# A helical minibinder for phosphopantetheine adenylyltransferase, residue by residue

The starting design is a helical minibinder of 94 residues, modelled with its third helix lying against its target, phosphopantetheine adenylyltransferase, an enzyme of coenzyme A biosynthesis. All structures and binding effects here are computed predictions, not measurements.

Target sequence: MKTVITYGTFDMFHIGHLNLLKRAKKLGDKLIVAVSTDEFNSLKNKKSVICYEQRAKIVSHIDCVDKVIAENSWEQKIQDIQKYNIDIFAIGDDWLGKFDFLKEFCEVVYLERTKNVSTSNLKNKIGQINELL

Starting binder: GIFSQKELKKIAKKLVKKLKKFEKEMDKYVQENPKKVDDNPDMEEEVKDLNVLLMRLLAIKFNFKNGNITEKSVKKFAKLLLKFKKMLEYIMSQ

Computed backbone of the complex, before any changes:
Amino acid sequence: MKTVITYGTFDMFHIGHLNLLKRAKKLGDKLIVAVSTDEFNSLKNKKSVICYEQRAKIVSHIDCVDKVIAENSWEQKIQDIQKYNIDIFAIGDDWLGKFDFLKEFCEVVYLERTKNVSTSNLKNKIGQINELL
Amino acid sequence: GIFSQKELKKIAKKLVKKLKKFEKEMDKYVQENPKKVDDNPDMEEEVKDLNVLLMRLLAIKFNFKNGNITEKSVKKFAKLLLKFKKMLEYIMSQ
Repeated sequence: MKTVITYGTFDMFHIGHLNLLKRAKKLGDKLIVAVSTDEFNSLKNKKSVICYEQRAKIVSHIDCVDKVIAENSWEQKIQDIQKYNIDIFAIGDDWLGKFDFLKEFCEVVYLERTKNVSTSNLKNKIGQINELL
Repeated sequence: GIFSQKELKKIAKKLVKKLKKFEKEMDKYVQENPKKVDDNPDMEEEVKDLNVLLMRLLAIKFNFKNGNITEKSVKKFAKLLLKFKKMLEYIMSQ
């Protein structure tokens, strides 16, 4: 049995998120998804539209997701790999190469993202609609 | 190795103290330059690099706290700490 883990904020959940999670699940038998808490995002100087509780709840209802955990700290990725006996660390290719240091613990895979779909694109579309009102 | 375990512990303590200083500088910068909800949620490459450097430094610090201190790990920590300092200074200068 191969266990895959991936990390993200998953703010304003969209088809790009779903495709990434499905691609991650195909790498193994069990997919664990770590969702960044609001507190940890603040430490990273990151602000989400949707609070952690709702983001985690939405992700937990995605069919290919077997377990949701919170990400609260900088150290957690290495700790999670050991705690959950992770075989594959998967992440979007916008991080290409940056997690190669994890290769000493498990396989590292950078997943292709869906083009032209992002939280930024959705915010821009909402702004354009607002200008028409 | 050229350093005793006692010498390695001293060096590790000094390096951790420097990391704490740089963490305070980073926190102050974030406090003074907060991102808004409607800002681009994608992280800049330099910020990604800074965050990864911090992850790696804190993992080694945890090993130091548990008594796992080697000449190799102290040298790695020092190298990463210098990179962290330089990246933080670059980010703050933008």

On helix 3, the binder's N51, L54, M55 and L58 gather around target W74, while V52 and R56 rest against target F101. Binder E45 and D49 form salt bridges with target K98, and binder K48 pairs with target D94. Away from that helix, binder V30, N33 and K35 meet N45 in a target loop.

Each design below is built from, and compared with, the best one so far, called the working design.

## The target's N45 loop and K98

Does K36→Q + P41→H sacrifice binding strength? Yes, predicted strength falls, and neither mutation is kept. Position 36, in helix 2, has no lasting contact as lysine or glutamine. In helix 3, P41 lies against target S120, whereas the histidine meets target R113. That makes position 41 the likelier cause, though the pair is not tested separately.

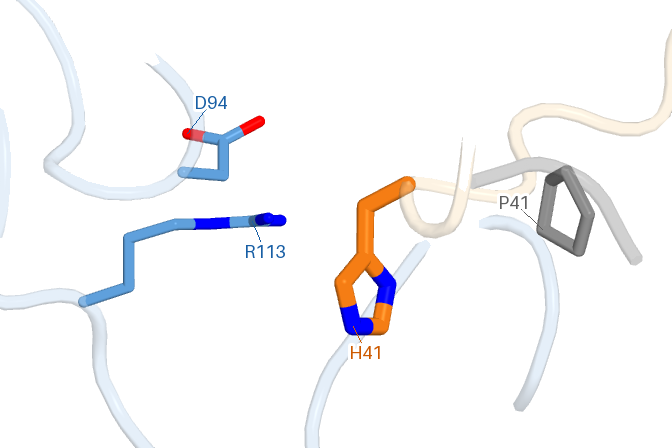
P41→H near target D94 and R113, with the old binder laid onto the new pose, the old side chain gray, the new one orange and target residues blue. Only one of the repeated predictions is pictured each time, with dashes for its possible hydrogen bonds; the text counts only contacts that most of the models share.

If V30→D + E45→Y were made, would binding suffer? Yes, predicted binding suffers badly, and the binder can no longer be placed reliably. In the working design, V30 on helix 1 touches target N45, and binder E45 pairs with target K98. One mutation puts a charge at a packing position and the other removes a charge from a salt bridge, so either could be responsible.

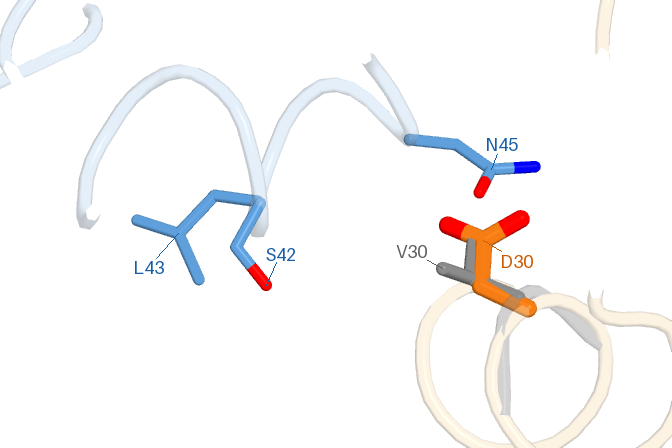
V30→D laid onto the earlier pose, beside target S42, L43 and N45.

Does binding survive K35→V intact? No, it is predicted to weaken sharply. Binder K35, in helix 2, leans on target N45 and makes a backbone hydrogen bond to it. The valine design has no dependable pose to inspect, but a short, branched side chain that favors helices less could disturb this stretch.

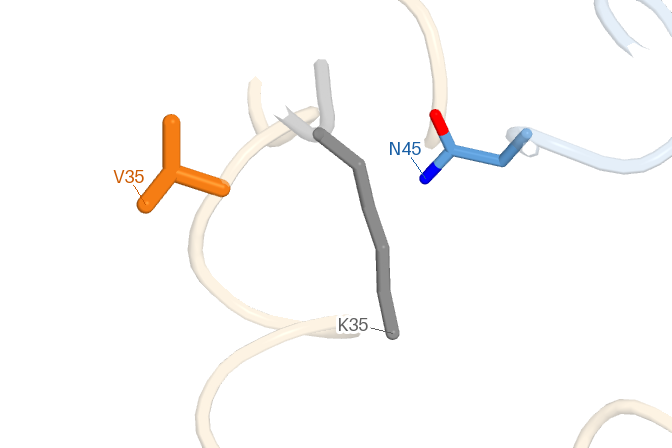
K35→V laid onto the earlier pose, next to target N45.

Which direction does binding move with D49→L? Steeply downward in the prediction, with no trustworthy bound arrangement. Leucine cannot replace the salt bridge from binder D49 to target K98, which suggests that this spot on helix 3 benefits from a negative charge.

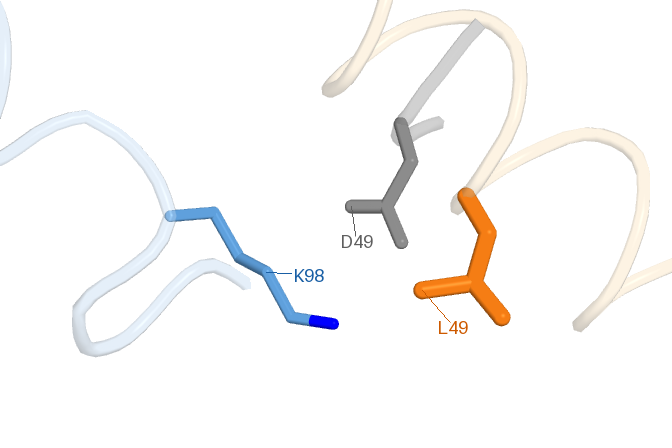
D49→L with target K98.

Which bin does K35→R belong in: stronger binder, weaker binder or no change? Weaker binder, by a wide computed margin. Arginine keeps the positive charge but makes no persistent contact, where lysine engages target N45. Charge alone is apparently not enough here, and the starting sequence remains the working design.

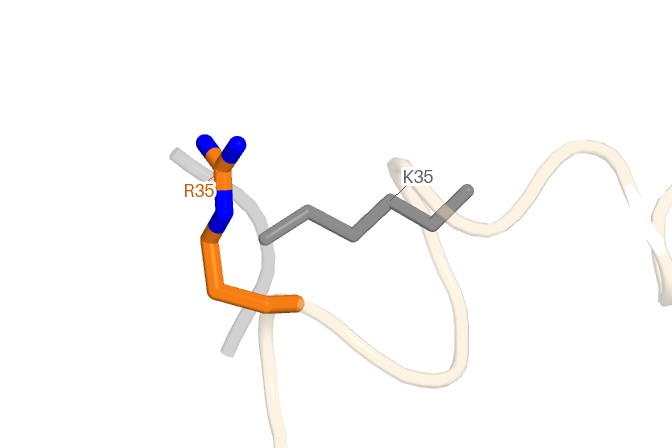
K35→R with the old binder laid onto the new pose and no target residue near enough to draw.

## Helix 3 and the target's aromatic patch

Which better describes V52→E + L54→V, a stronger binder than the working design or a weaker one? A far weaker one, according to the model, which finds no convincing placement. Binder V52 sits against target F99 and F101, and binder L54 against target W74. Burying glutamate among aromatic rings is usually costly, and valine has less reach than leucine. Both may contribute.

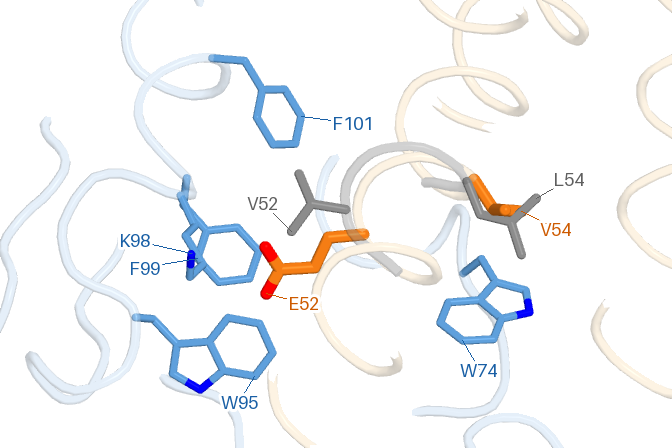
V52→E + L54→V laid onto the earlier pose, with target W74, W95, K98, F99 and F101.

Does R56→E + L58→K sacrifice binding strength? Yes, a great deal of predicted strength is lost, and the pose becomes uncertain. In the working design, R56 lies along target F101, while L58 touches target W74 and E75. Glutamate offers a ring less surface than arginine does, and lysine brings a charge to a largely nonpolar contact. Any attraction to target E75 seems insufficient to rescue the pair.

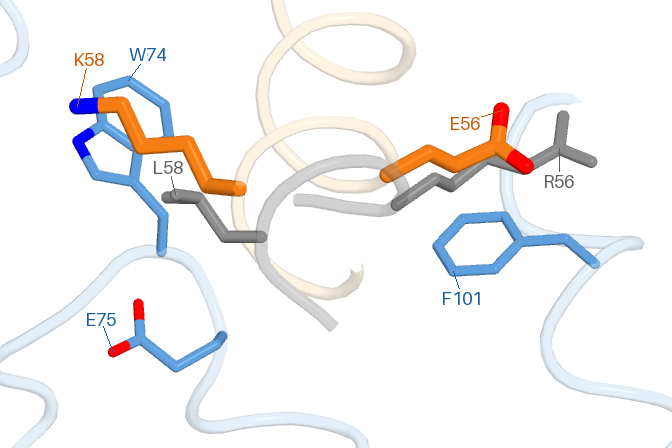
R56→E + L58→K with target W74, E75 and F101.

If D49→E were made, would binding suffer? Yes, severely in the model, even though the salt bridge to target K98 survives. Elsewhere, binder V37 gains contact with target N45 and binder V52 with target W95, while binder K35 loses its backbone hydrogen bond. These changes do not readily explain so large a drop. Together with the leucine result, it suggests that aspartate's length matters as well as its charge.

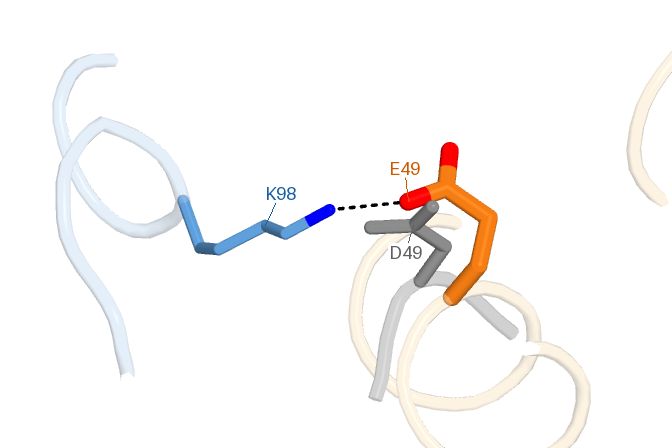
D49→E with target K98.

## Helices 1 and 2 beside the target loop

Does binding survive V37→W intact? No, modelled binding weakens greatly. Binder V37, in helix 2, only grazes target K47 and K123, and the tryptophan just brushes target K44 and N45. The binder shifts, and its K35 loses the backbone hydrogen bond to target N45. The bulky ring may displace the binder without finding a snug fit of its own.

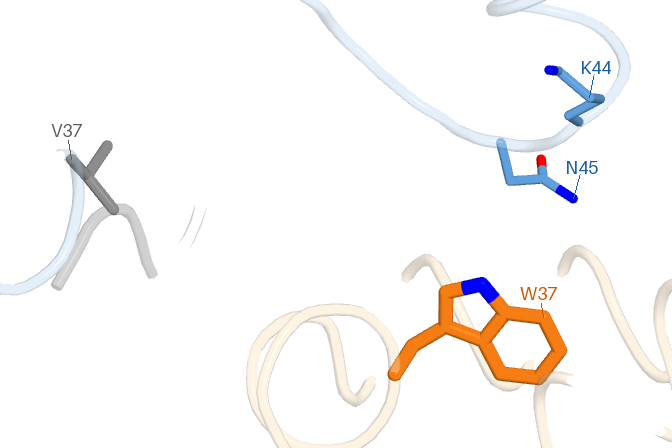
V37→W near target K44 and N45, with the old binder laid onto the new pose.

Which direction does binding move with K35→N? Far downward, as predicted here. The binder settles differently, and lysine's contacts with target N45 give way to a glancing touch on target K47. Valine, arginine and asparagine all fare poorly, so in this setting lysine may support the local geometry in a way they cannot.

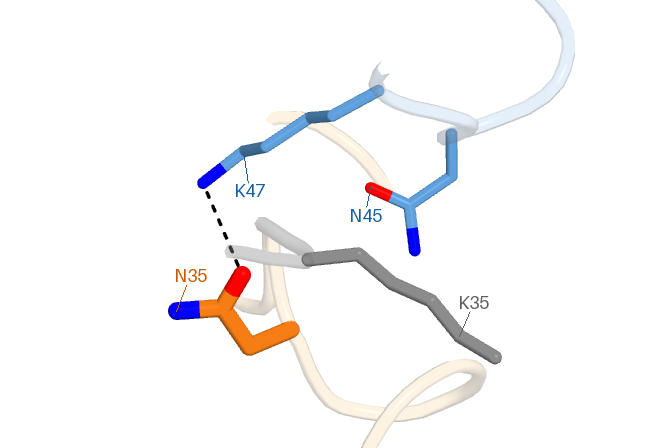
K35→N with target N45 and K47.

Where does D27→N + Q31→I sort: stronger binder, weaker binder or no change? Stronger binder in the prediction, and it becomes the working design. Neither original residue on helix 1 holds a steady contact, while both replacements rest against target L43. Isoleucine is a natural partner for leucine, and neutral asparagine should approach it more easily than aspartate, but the credit belongs to the pair.

Binder V37 also gains contact with target N45, and binder V52 with target W95. Binder K48 gives up its salt bridge to target D94, and binder K35 its backbone hydrogen bond to target N45, so neither bond appears indispensable.

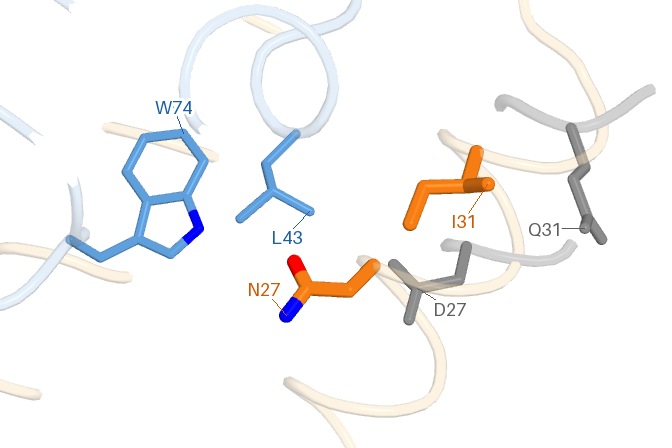
D27→N + Q31→I with target L43 and W74.

## Contacts with target F101, N45 and L43

Is the R56→H design better described as stronger or weaker than the working design? Stronger, by computation, and the mutation is carried forward. Histidine meets target F101 as arginine does, and its compact ring may suit that aromatic neighbor better. Binder N63 gains contact with target F105, which could also help. In this comparison, binder K48 loses its hydrogen bond to the backbone of target D94, and binder M55 loses touch with target F101.

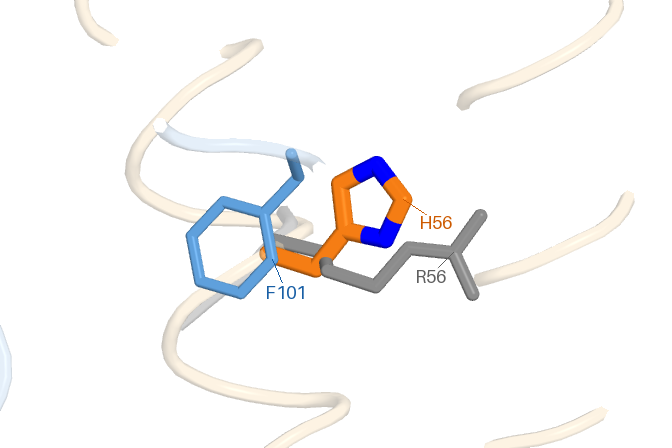
R56→H with target F101.

Does V37→I sacrifice binding strength? No, predicted strength improves, and I37 joins the working design. Both side chains lie against target N45, so no new partner explains the gain. Isoleucine's extra carbon may fill the space more fully, whereas tryptophan, tried on the starting design, was probably too bulky.

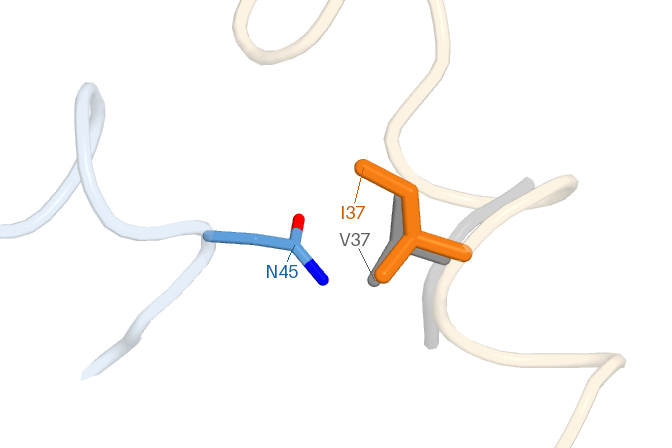
V37→I with target N45.

If I31→V were made, would binding suffer? No, it is expected to hold about steady, and the working design keeps I31. Valine still reaches target L43, suggesting that either branched, nonpolar side chain can serve here.

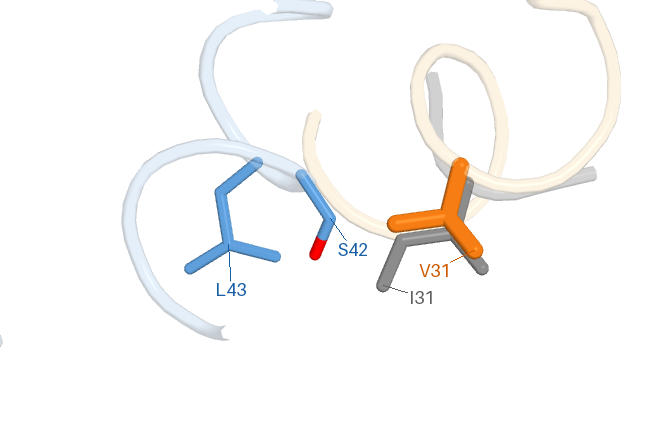
I31→V with target S42 and L43.

## Around target W74

Does binding survive M55→Q intact? Yes, essentially intact in the model, and M55 stays. In this comparison, the methionine touches target W74, K77, F99 and F101. Glutamine keeps the W74 contact and hydrogen-bonds to K77, so a polar interaction may make up for the lost aromatic packing.

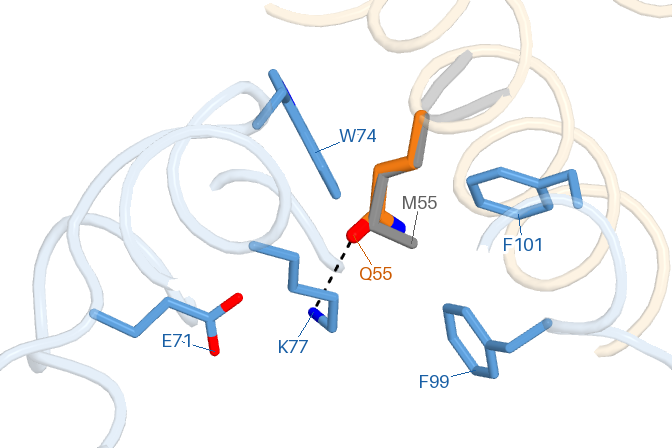
M55→Q among target E71, W74, K77, F99 and F101.

Which direction does binding move with E32→K + N51→Q? Nowhere much: the prediction stays flat, and neither mutation is kept. Position 32, on helix 1, makes no lasting contact with either charge. Binder Q51 stays against target W74 as asparagine does and adds a hydrogen bond to the backbone of target L43, while binder V30 loses contact with that leucine. The gain and loss may cancel.

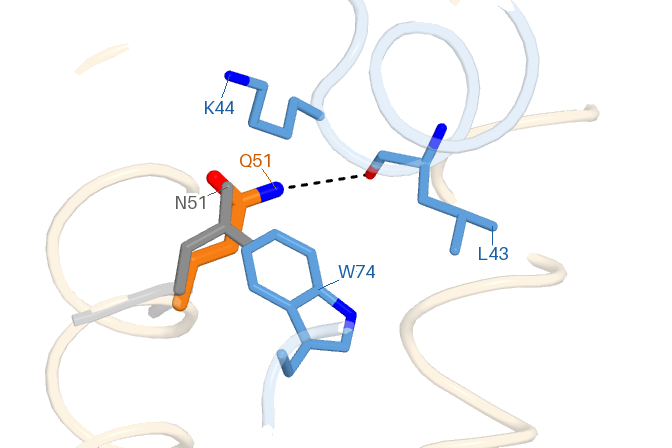
N51→Q with target L43, K44 and W74.

## The whole interface

The best design overall carries D27→N + Q31→I + V37→I + R56→H. It is predicted to bind far better than the start, with a confidently modelled interface.

Final binder: GIFSQKELKKIAKKLVKKLKKFEKEMNKYVIENPKKIDDNPDMEEEVKDLNVLLMHLLAIKFNFKNGNITEKSVKKFAKLLLKFKKMLEYIMSQ

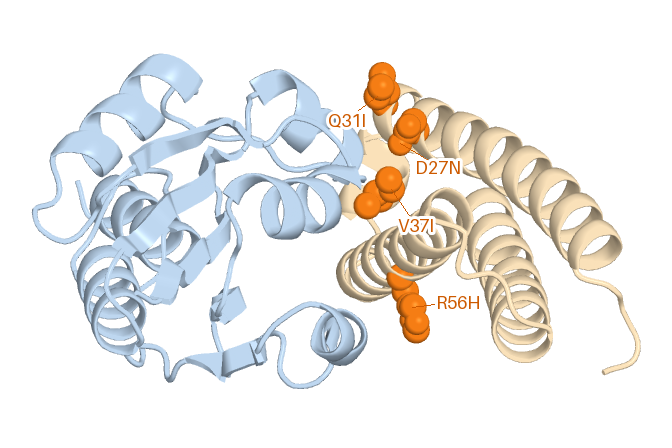
The final complex, with the target pale blue, the binder pale orange and side chains that differ from the start as orange spheres.

The predictions favor a binder that covers the target's aromatic patch with helix 3. Binder N51, L54, M55 and L58 surround target W74, binder V52 meets target W95, and binder A59, F62 and N63 extend the contact to target F105. Nonpolar residues look safest at binder positions 52, 54 and 58, though that evidence comes from paired mutations. Histidine is preferred to arginine at 56, and glutamine is tolerated at 55 and apparently at 51. Target K98 is best met by binder E45 and D49, with the firmer evidence for aspartate at 49.

Near target L43 and N45, the predictions favor uncharged side chains of modest size: asparagine at binder position 27 together with isoleucine or valine at 31, isoleucine at 37, and probably valine at 30. They argue against replacing binder K35 or D49, against putting tryptophan at 37 and, more tentatively, against introducing charge at the packing positions 30, 52 and 58.